# Mutating a minibinder against N-acetylglutamate synthase

The target is N-acetylglutamate synthase from Bacteroidota, possibly a single domain of it.

Target sequence: MNLDQKKFVTSENKNGLSSDETYFQYFQEGTTITGKYKGGSIVKGLIIGKQIEDTNKIELLYQCLTTNGELKAGKSKGIIEKLPNGKLKLKFDWNWLNGDLSGGKSEYIEID

Starting binder sequence: SFESFFSDDDDGGFSDEELEEMLRAMIANVERMKENGQIAPEAAEEFERLAREILEQVQRRMQ

The two are predicted to dock like this:
Amino acid sequence: MNLDQKKFVTSENKNGLSSDETYFQYFQEGTTITGKYKGGSIVKGLIIGKQIEDTNKIELLYQCLTTNGELKAGKSKGIIEKLPNGKLKLKFDWNWLNGDLSGGKSEYIEID
Amino acid sequence: SFESFFSDDDDGGFSDEELEEMLRAMIANVERMKENGQIAPEAAEEFERLAREILEQVQRRMQ
């Protein structure tokens, strides 16, 4: 599975900053994953991470600037699922590393 | 600066040079948060470990 040039929106993010207004774009070279996101309470975000070789597991780090002017750092661990229609779903356990240190589960679906 | 990477709102990905700059900026931000007590040292170390692993891969590609 490969995330290169794939776009995602939030389908579930209880207690997180991303919402159905948050747009994600990923890129992938080998196992190296990068990305950009924005929308909702996020002015802009950057993603970097890796896919665990020969698995559907991914580990992400991100930093974002919020609409309140706050710089936040976070991490996610999760999996890439392939849906019956051939599109991808991402499922994560995520945590902020600063601020209120909140975390939760989130899901994202691929869009065109 | 970290904000300069946000000006890349186009559809393109990152060149290896841009990725190196982005990774160094992200690491520097976490180091500053650690120095200011805004992030637990263990969390900063985890972030930096993965970020430096990727940075090393990028630097090898650039040689």
């Amino acid at each position: 599975m490969n995330l290169d040039q794939k776009k995602f929106v939030t389908s579930e993010n209880k207690n997180g900053l991303s919402s159905d207004e948050t747009y994600f774009q990923y890129f992938q070279e080998g196992t190296t994953i990068t990305g950009k996101y924005k929308g909702g309470s996020i002015v802009k975000g950057l993603i970097i991470g890796k896919q665990i070789e020969d698995t559907n597991k991914i580990e992400l780090l991100y930093q974002c600037l919020t609409t309140n002017g706050e710089l936040k750092a976070g991490k996610s661990k999760g999996i890439i699922e392939k849906l019956p229609n051939g599109k991808l779903k991402l499922k994560f356990d995520w945590n902020w590393l600063n601020g209120d240190l909140s975390g939760g589960k989130s899901e994202y679906i691929e869009i065109d | 600066s970290f904000e300069s990477f946000f000006s890349d709102d186009d559809d393109g990905g990152f060149s290896d040079e841009e990725l190196e700059e982005m990774l160094r900026a992200m690491i520097a931000n976490v180091e500053r948060m650690k120095e200011n007590g805004q992030i637990a040292p263990e969390a900063a170390e985890e972030f930096e470990r993965l970020a430096r692993e990727i940075l090393e891969q990028v630097q090898r590609r650039m040689q």

Every structure and every change in binding described here is a prediction rather than a measurement.

Round 1. F6V/M26K/E53L is made on the starting binder, the current lead. Binder F6 lies against target K44, G45 and L46; M26 meets target I48, Y62 and Q63, with a backbone hydrogen bond to Q63; E53 forms a salt bridge with target K50. On this prediction, the mutations would make binding much weaker. No reliable complex emerges. Burying a lysine beside target I48 could be costly, but so could the other changes.

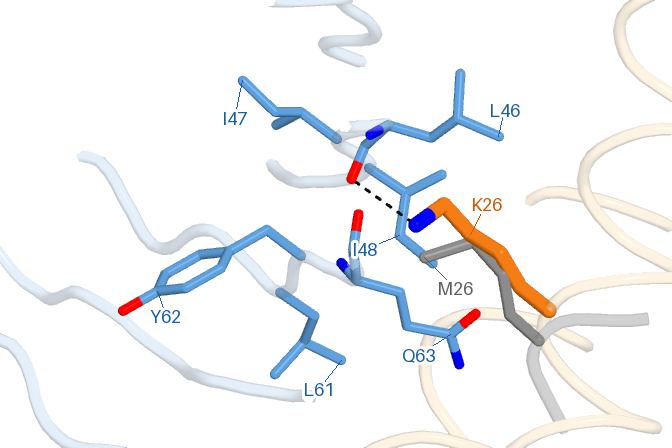
M26K near target I48, Y62 and Q63, with the old side chain gray, the new one orange and target residues blue. Here and below, any dashes link polar atoms that lie close in one sampled model; some don't hold up in repeat predictions, and the text doesn't count them.

Round 2. F5Q/L19S/I39Y replaces binder residues that touch target L46, T34 and L97, respectively. The variant's affinity is estimated to be far below the current lead's. Q5 keeps its contact, S19 only grazes the target, and Y39 spreads across target A73, L97 and N98. Trading nonpolar side chains for polar ones may outweigh tyrosine's extra reach.

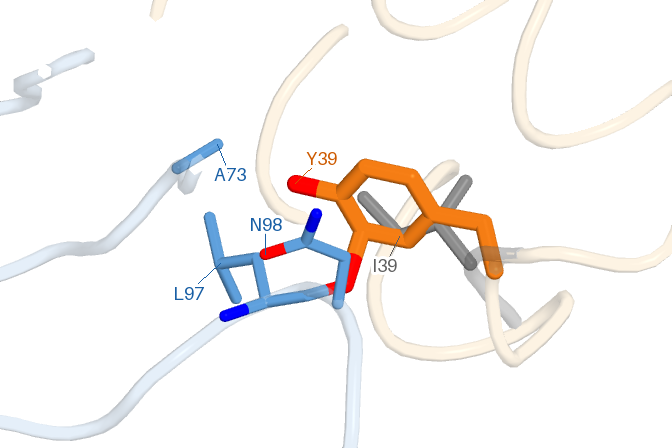
I39Y with target A73, L97 and N98.

Round 3. In V30F/L50I/I54V, binder V30 starts out brushing target Q63, L50 rests on target K50 and L61, and I54 on target I48 and G49. The mutations compromise predicted affinity. F30 makes only glancing contact, I50 keeps just target L61 and V54 just G49, while binder N29 loses its hydrogen bond to target Q63. Thinner packing and the missing bond may both contribute.

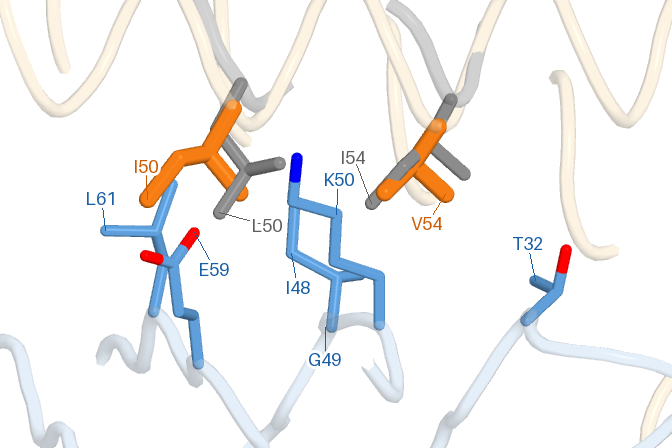
L50I/I54V with target I48, G49, K50 and L61.

Round 4. I39N/L50F changes the binder's loop contact with target L97 and its second-helix contact with target K50 and L61. The modelled hold on the target loosens sharply. N39 hardly reaches target L97. F50 adds target G49 and E59, but binder F47 loses target Q63. Asparagine probably covers leucine poorly, and the new ring may crowd its neighbor.

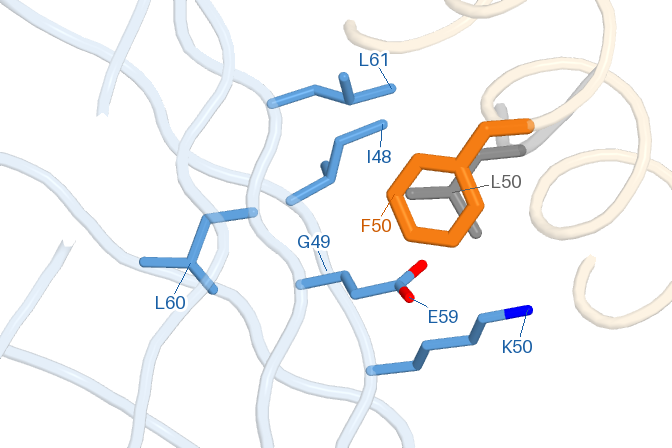
L50F with target G49, K50, E59 and L61.

Round 5. M26L/I39P alters binder M26, which sits on target I48, Y62 and Q63, and I39, on target L97. Predicted affinity declines steeply. L26 meets target L61 and Q63 without the backbone hydrogen bond, and binder F2 and F5 leave target L46 for Y23. P39 still touches target L97, though proline's constrained backbone could reshape the loop between the helices.

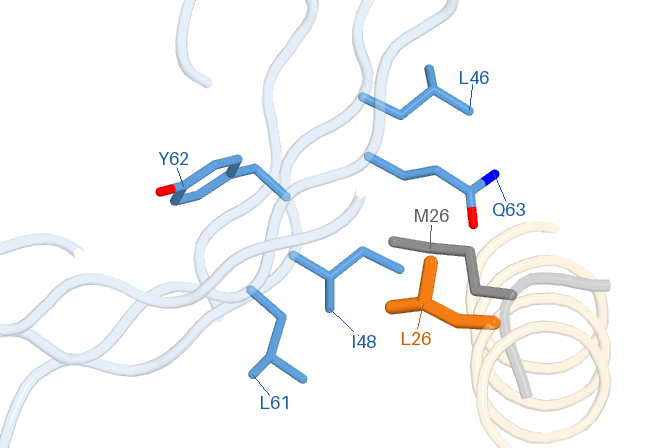
M26L with target I48, L61, Y62 and Q63.

Round 6. M26L/I54Q pairs the same replacement of M26 with a change to binder I54, which lies on target I48 and G49. This binder is expected to bind about as tightly as the current lead, which stays. L26 retains target I48 and the backbone bond to Q63, while Q54 only skims the surface. Leucine can evidently serve at 26, which points toward I39P, or the combination, in round 5.

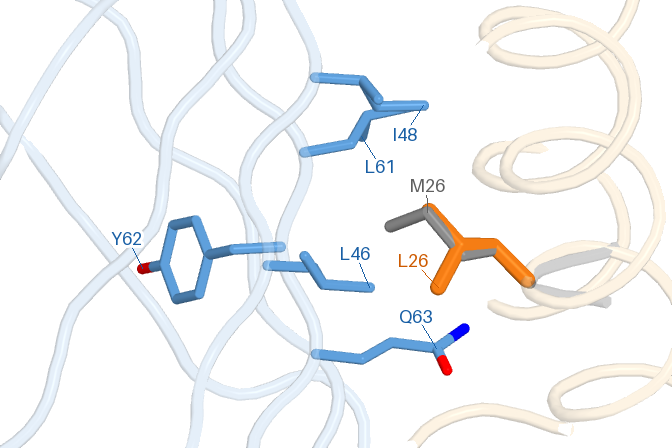
M26L with target L46, I48 and Q63.

Round 7. N29V/Q38E/F47L involves binder N29, which hydrogen bonds to target Q63 and touches L71; Q38, which brushes the target's L97 loop; and F47, which covers target L61, Q63 and L97. On this prediction, binding would be far weaker. The binder finds no dependable placement. Valine cannot form asparagine's side-chain hydrogen bonds and leucine fills less space than phenylalanine, so either could matter.

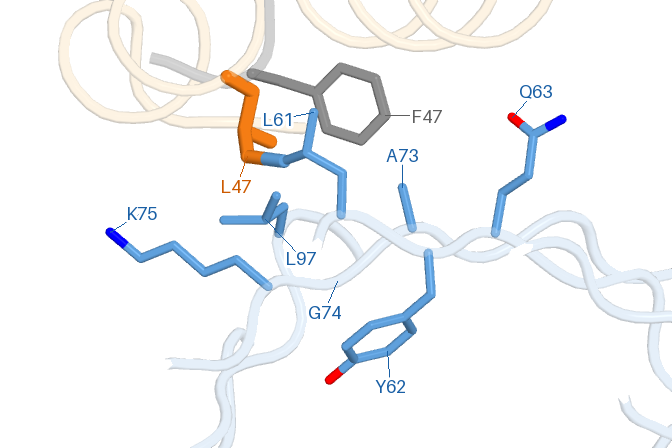
F47L with target L61, Q63 and L97.

Round 8. F14P/V30M/I54V changes binder F14, on target T34 and K36; V30, grazing target Q63; and I54, on target I48 and G49. Affinity is estimated to be higher than the current lead's, and all three mutations carry forward. P14 meets target F27, V54 meets target T32, and M30 remains peripheral. Binder M26 gains target L46 and F47 gains target I48, though some other contacts lapse. Proline may steady the loop, but no mutation can be credited alone.

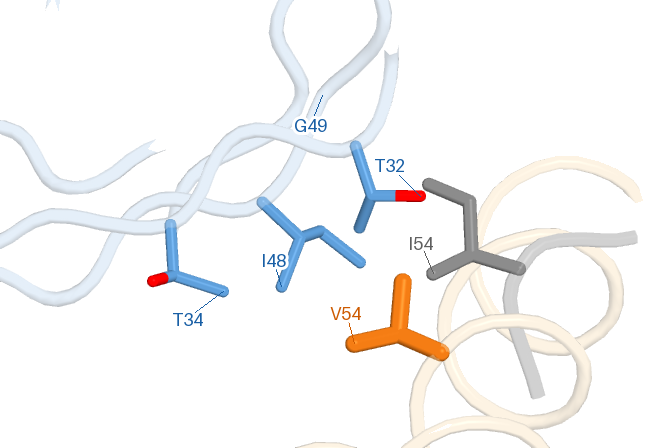
I54V with target T32, I48 and G49.

Round 9. F6M/A43I/F47M replaces binder F6, now against target K36, K44 and L46; A43, just reaching target L97; and F47, across target I48, L61, Y62 and Q63. The mutations severely compromise predicted affinity, and no trustworthy complex forms. Methionine is hydrophobic, but its flexible chain may be a poor substitute for a flat ring.

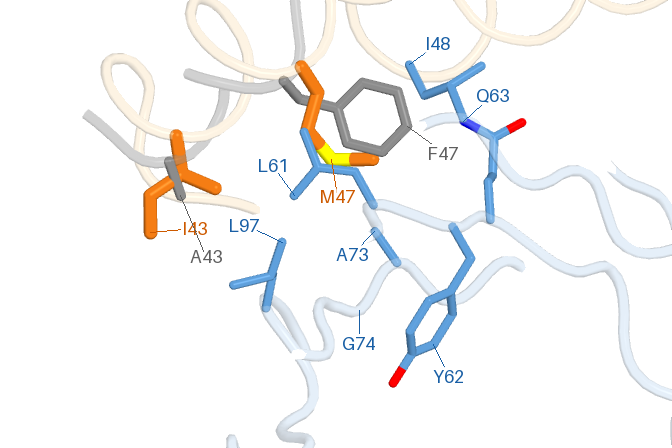
F47M/A43I with target I48, L61, Q63 and L97.

Round 10. In F2A/D10N/G13S, binder F2 begins against target K44 and L46, while D10 and G13 lightly touch target Q25 and F27, respectively. The computed hold is essentially unchanged, and the current lead stays. A2 meets target Y23, N10 has no lasting contact, and S13 rests on target F27. Binder F6 loses its contacts too, suggesting that the N-terminal segment can sit in more than one way.

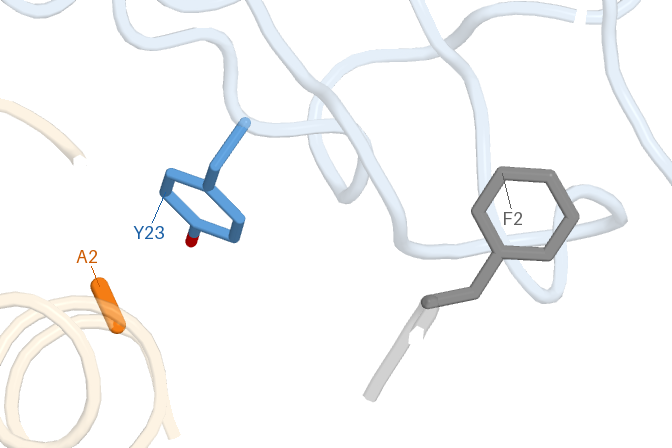
F2A with target Y23, the old binder laid onto the new pose.

Round 11. G12M/A40F/F47N changes binder G12, which grazes target F27; A40, which has no stable contact; and F47, on target I48, L61, Y62 and Q63. Predicted affinity declines greatly. The binder shifts, with M12 making only slight contact, F40 reaching target L101, and N47 meeting target L61, K75 and L97. A small polar residue probably leaves the ring's hydrophobic site poorly filled.

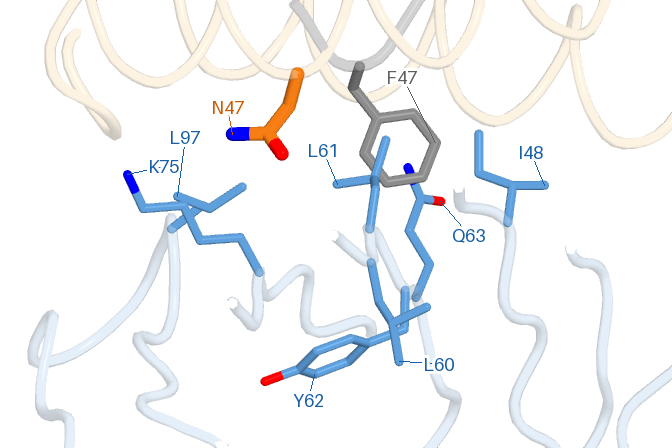
F47N with target I48, L61, K75 and L97.

Round 12. F6D/D8E/I39W alters binder F6, on target K36, K44 and L46; D8, brushing target K38; and I39, on target L97. This binder is predicted to bind much less tightly than the current lead. Its position shifts, and neither D6 nor E8 holds a contact despite the target's lysines. W39 adds target A73, but binder F47 loses target I48. The lost ring at 6 or the added bulk at 39 may be responsible.

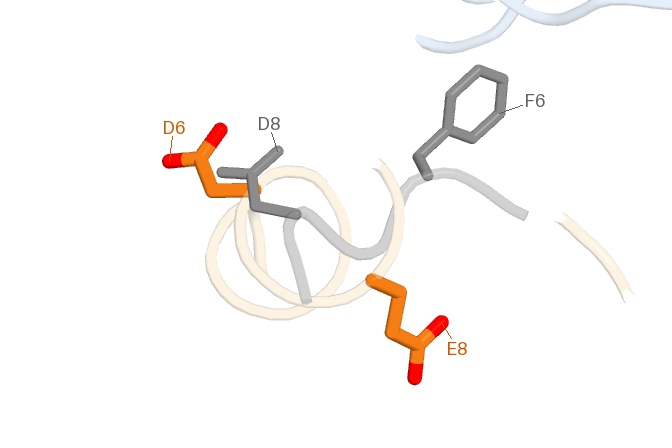
F6D/D8E, with the old binder laid onto the new pose and no target residue close enough to draw.

Round 13. A51F/V54N changes binder A51, marginally touching target I48, and V54, against target T32. On this prediction, binding would weaken greatly. F51 meets target I48 and L61, N54 meets target I48, and the binder shifts. Since a polar residue was tolerated at 54 in round 6, crowding by F51 is the likelier cause.

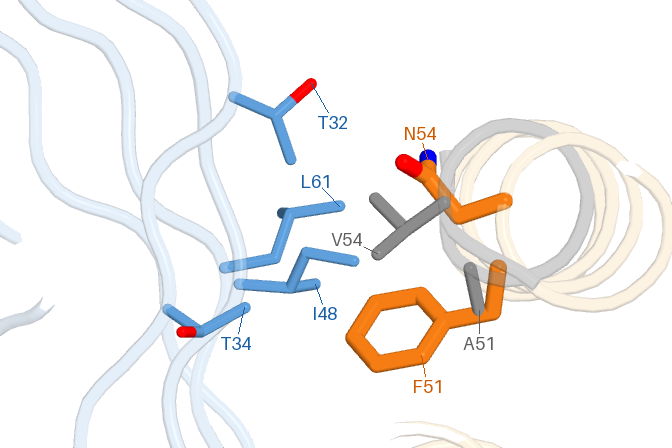
V54N/A51F with target T32, I48 and L61.

Round 14. F6I/M22F/N29L replaces binder F6, on target K36, K44 and L46; M22, on target L46; and N29, which bonds to target Q63 and touches L71. Estimated affinity is far lower than the current lead's. I6 disengages, and L29 stays in contact without the hydrogen bond. F22 extends to target I47 and I48, while binder F47 and L50 lose I48, perhaps displaced by the larger side chain.

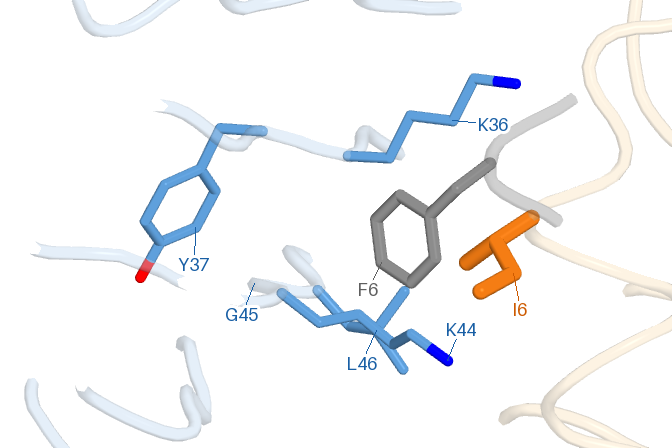
F6I with target K36, K44 and L46.

Round 15. In Q57R/R61E, binder Q57 starts with a hydrogen bond to target T32, and R61 with a salt bridge to target E29. The mutations compromise predicted affinity. R57 hydrogen bonds to target T31 and T32, but E61 places a negative charge beside target E29. Turning attraction into repulsion is the simplest explanation.

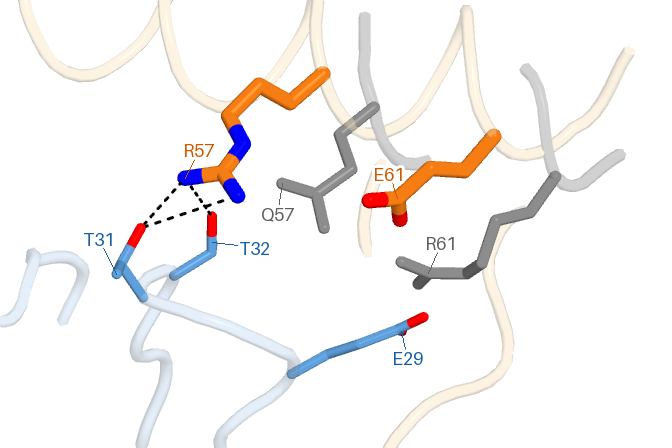
Q57R/R61E with target E29, T31 and T32.

Round 16. E3A/M26F/F47L changes binder E3, grazing target K44; M26, on target L46, I48 and Q63; and F47, on target I48, L61, Y62 and Q63. The modelled hold loosens dramatically. A3 has no steady contact, and F26 keeps methionine's contacts and adds target Y62. L47 reaches only target L61 and L97, which again suggests that 47 needs its ring.

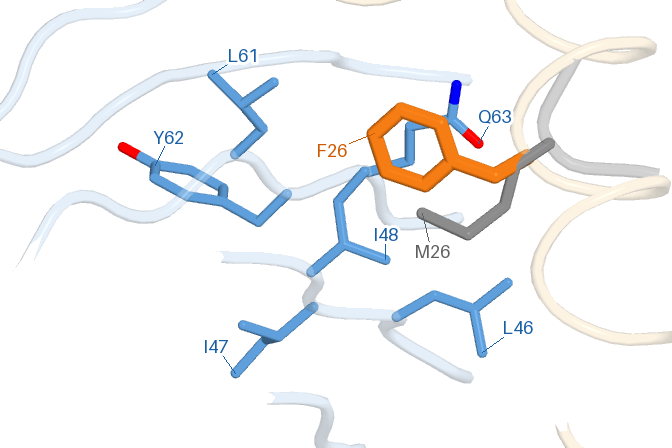
M26F with target L46, I48, Y62 and Q63.

Round 17. G13P/A40E replaces binder G13, lightly touching target F27, and A40, which has no stable contact. Predicted affinity improves, and both mutations join the current lead. P13 rests against target F27, while E40 stays off the target. Binder D8 gains a salt bridge to target K44, and D10 and D11 gain backbone hydrogen bonds to target K36 and Q25, respectively. Proline plausibly stiffens this loop in a useful shape, though E40 may also contribute.

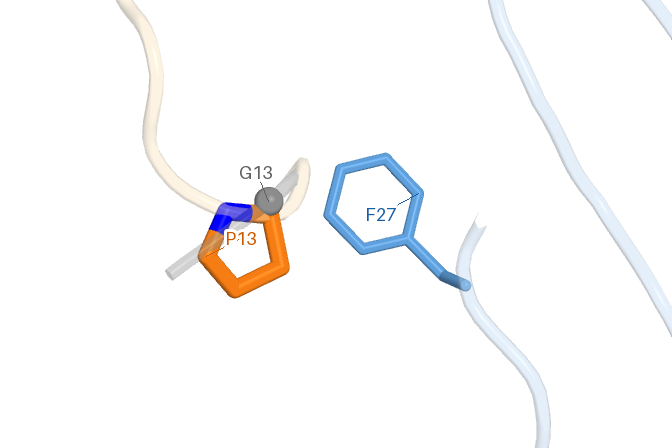
G13P with target F27.

Round 18. E3L/S7A/L19V alters binder E3, now against target L65; S7, brushing target K36; and L19, on target T34. This binder is expected to bind far less tightly than the current lead. L3 loses contact, A7 skims target K44, and V19 keeps target T34, while binder Q57 no longer rests against target T32. These modest changes do not explain so large a drop.

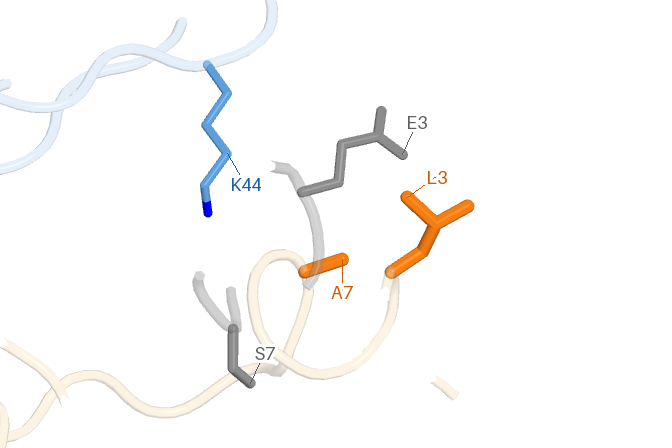
E3L/S7A with target K44, the old binder laid onto the new pose.

Round 19. L19V/L23A shortens binder L19, on target T34, and L23, at the edge of target I48. On this prediction, binding would be about the same, so the current lead stays. Both keep their modest contacts. Binder M22 and M26 gain packing, perhaps offsetting polar contacts lost by the N-terminal loop. Tolerance of V19 here points toward E3L or S7A in round 18.

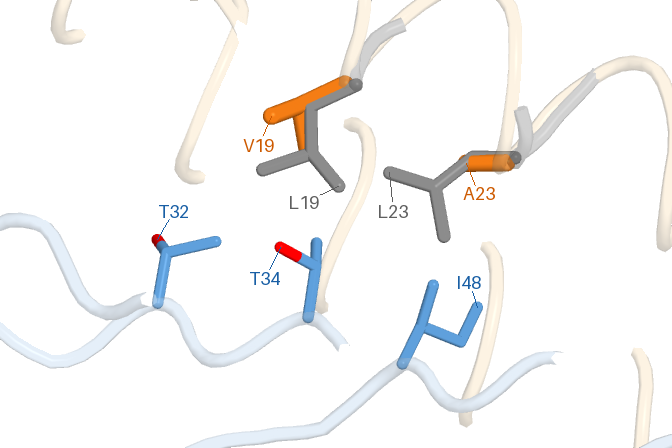
L19V/L23A with target T34 and I48.

The best design overall is the round 17 variant, G13P/F14P/V30M/A40E/I54V relative to the start. It is predicted to bind more tightly than the starting binder, and its interface is modelled with confidence.

Final binder sequence: SFESFFSDDDDGPPSDEELEEMLRAMIANMERMKENGQIEPEAAEEFERLAREVLEQVQRRMQ

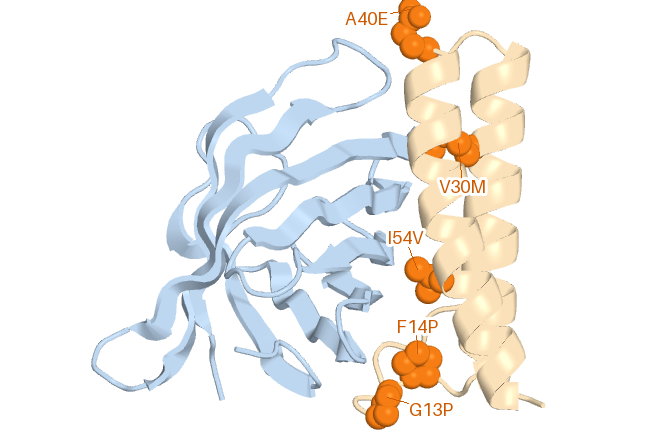
The whole final complex, with the target pale blue, the binder pale orange and the side chains that differ from the start as orange spheres.

The predictions favor a closely fitted hydrophobic center over target L46, I48, L61 and Q63. Binder 47 appears to need phenylalanine, 26 takes methionine or leucine, and 50 does best as leucine. Around these, they favor phenylalanine at binder 6 beside target K44 and L46, and isoleucine at 39 against target L97. Every variant replacing binder F6, I39, F47 or L50 fares worse, although each carries other mutations too.

At the rim, the favored binder has N29 and Q57 hydrogen bonding to target Q63 and T32, acidic D8, E46 and E53 facing target lysines, and basic R61 facing target E29. Prolines at binder 13 and 14 suit target F27 and may order the loop. Binder positions 2, 19, 23 and 54 tolerate some smaller side chains.

The predictions argue against polar or charged residues in the center, a negative charge beside target E29, and extra bulk at binder 22, 39, 50 or 51. A larger side chain often touches more of this target while the design as a whole is predicted to bind less well.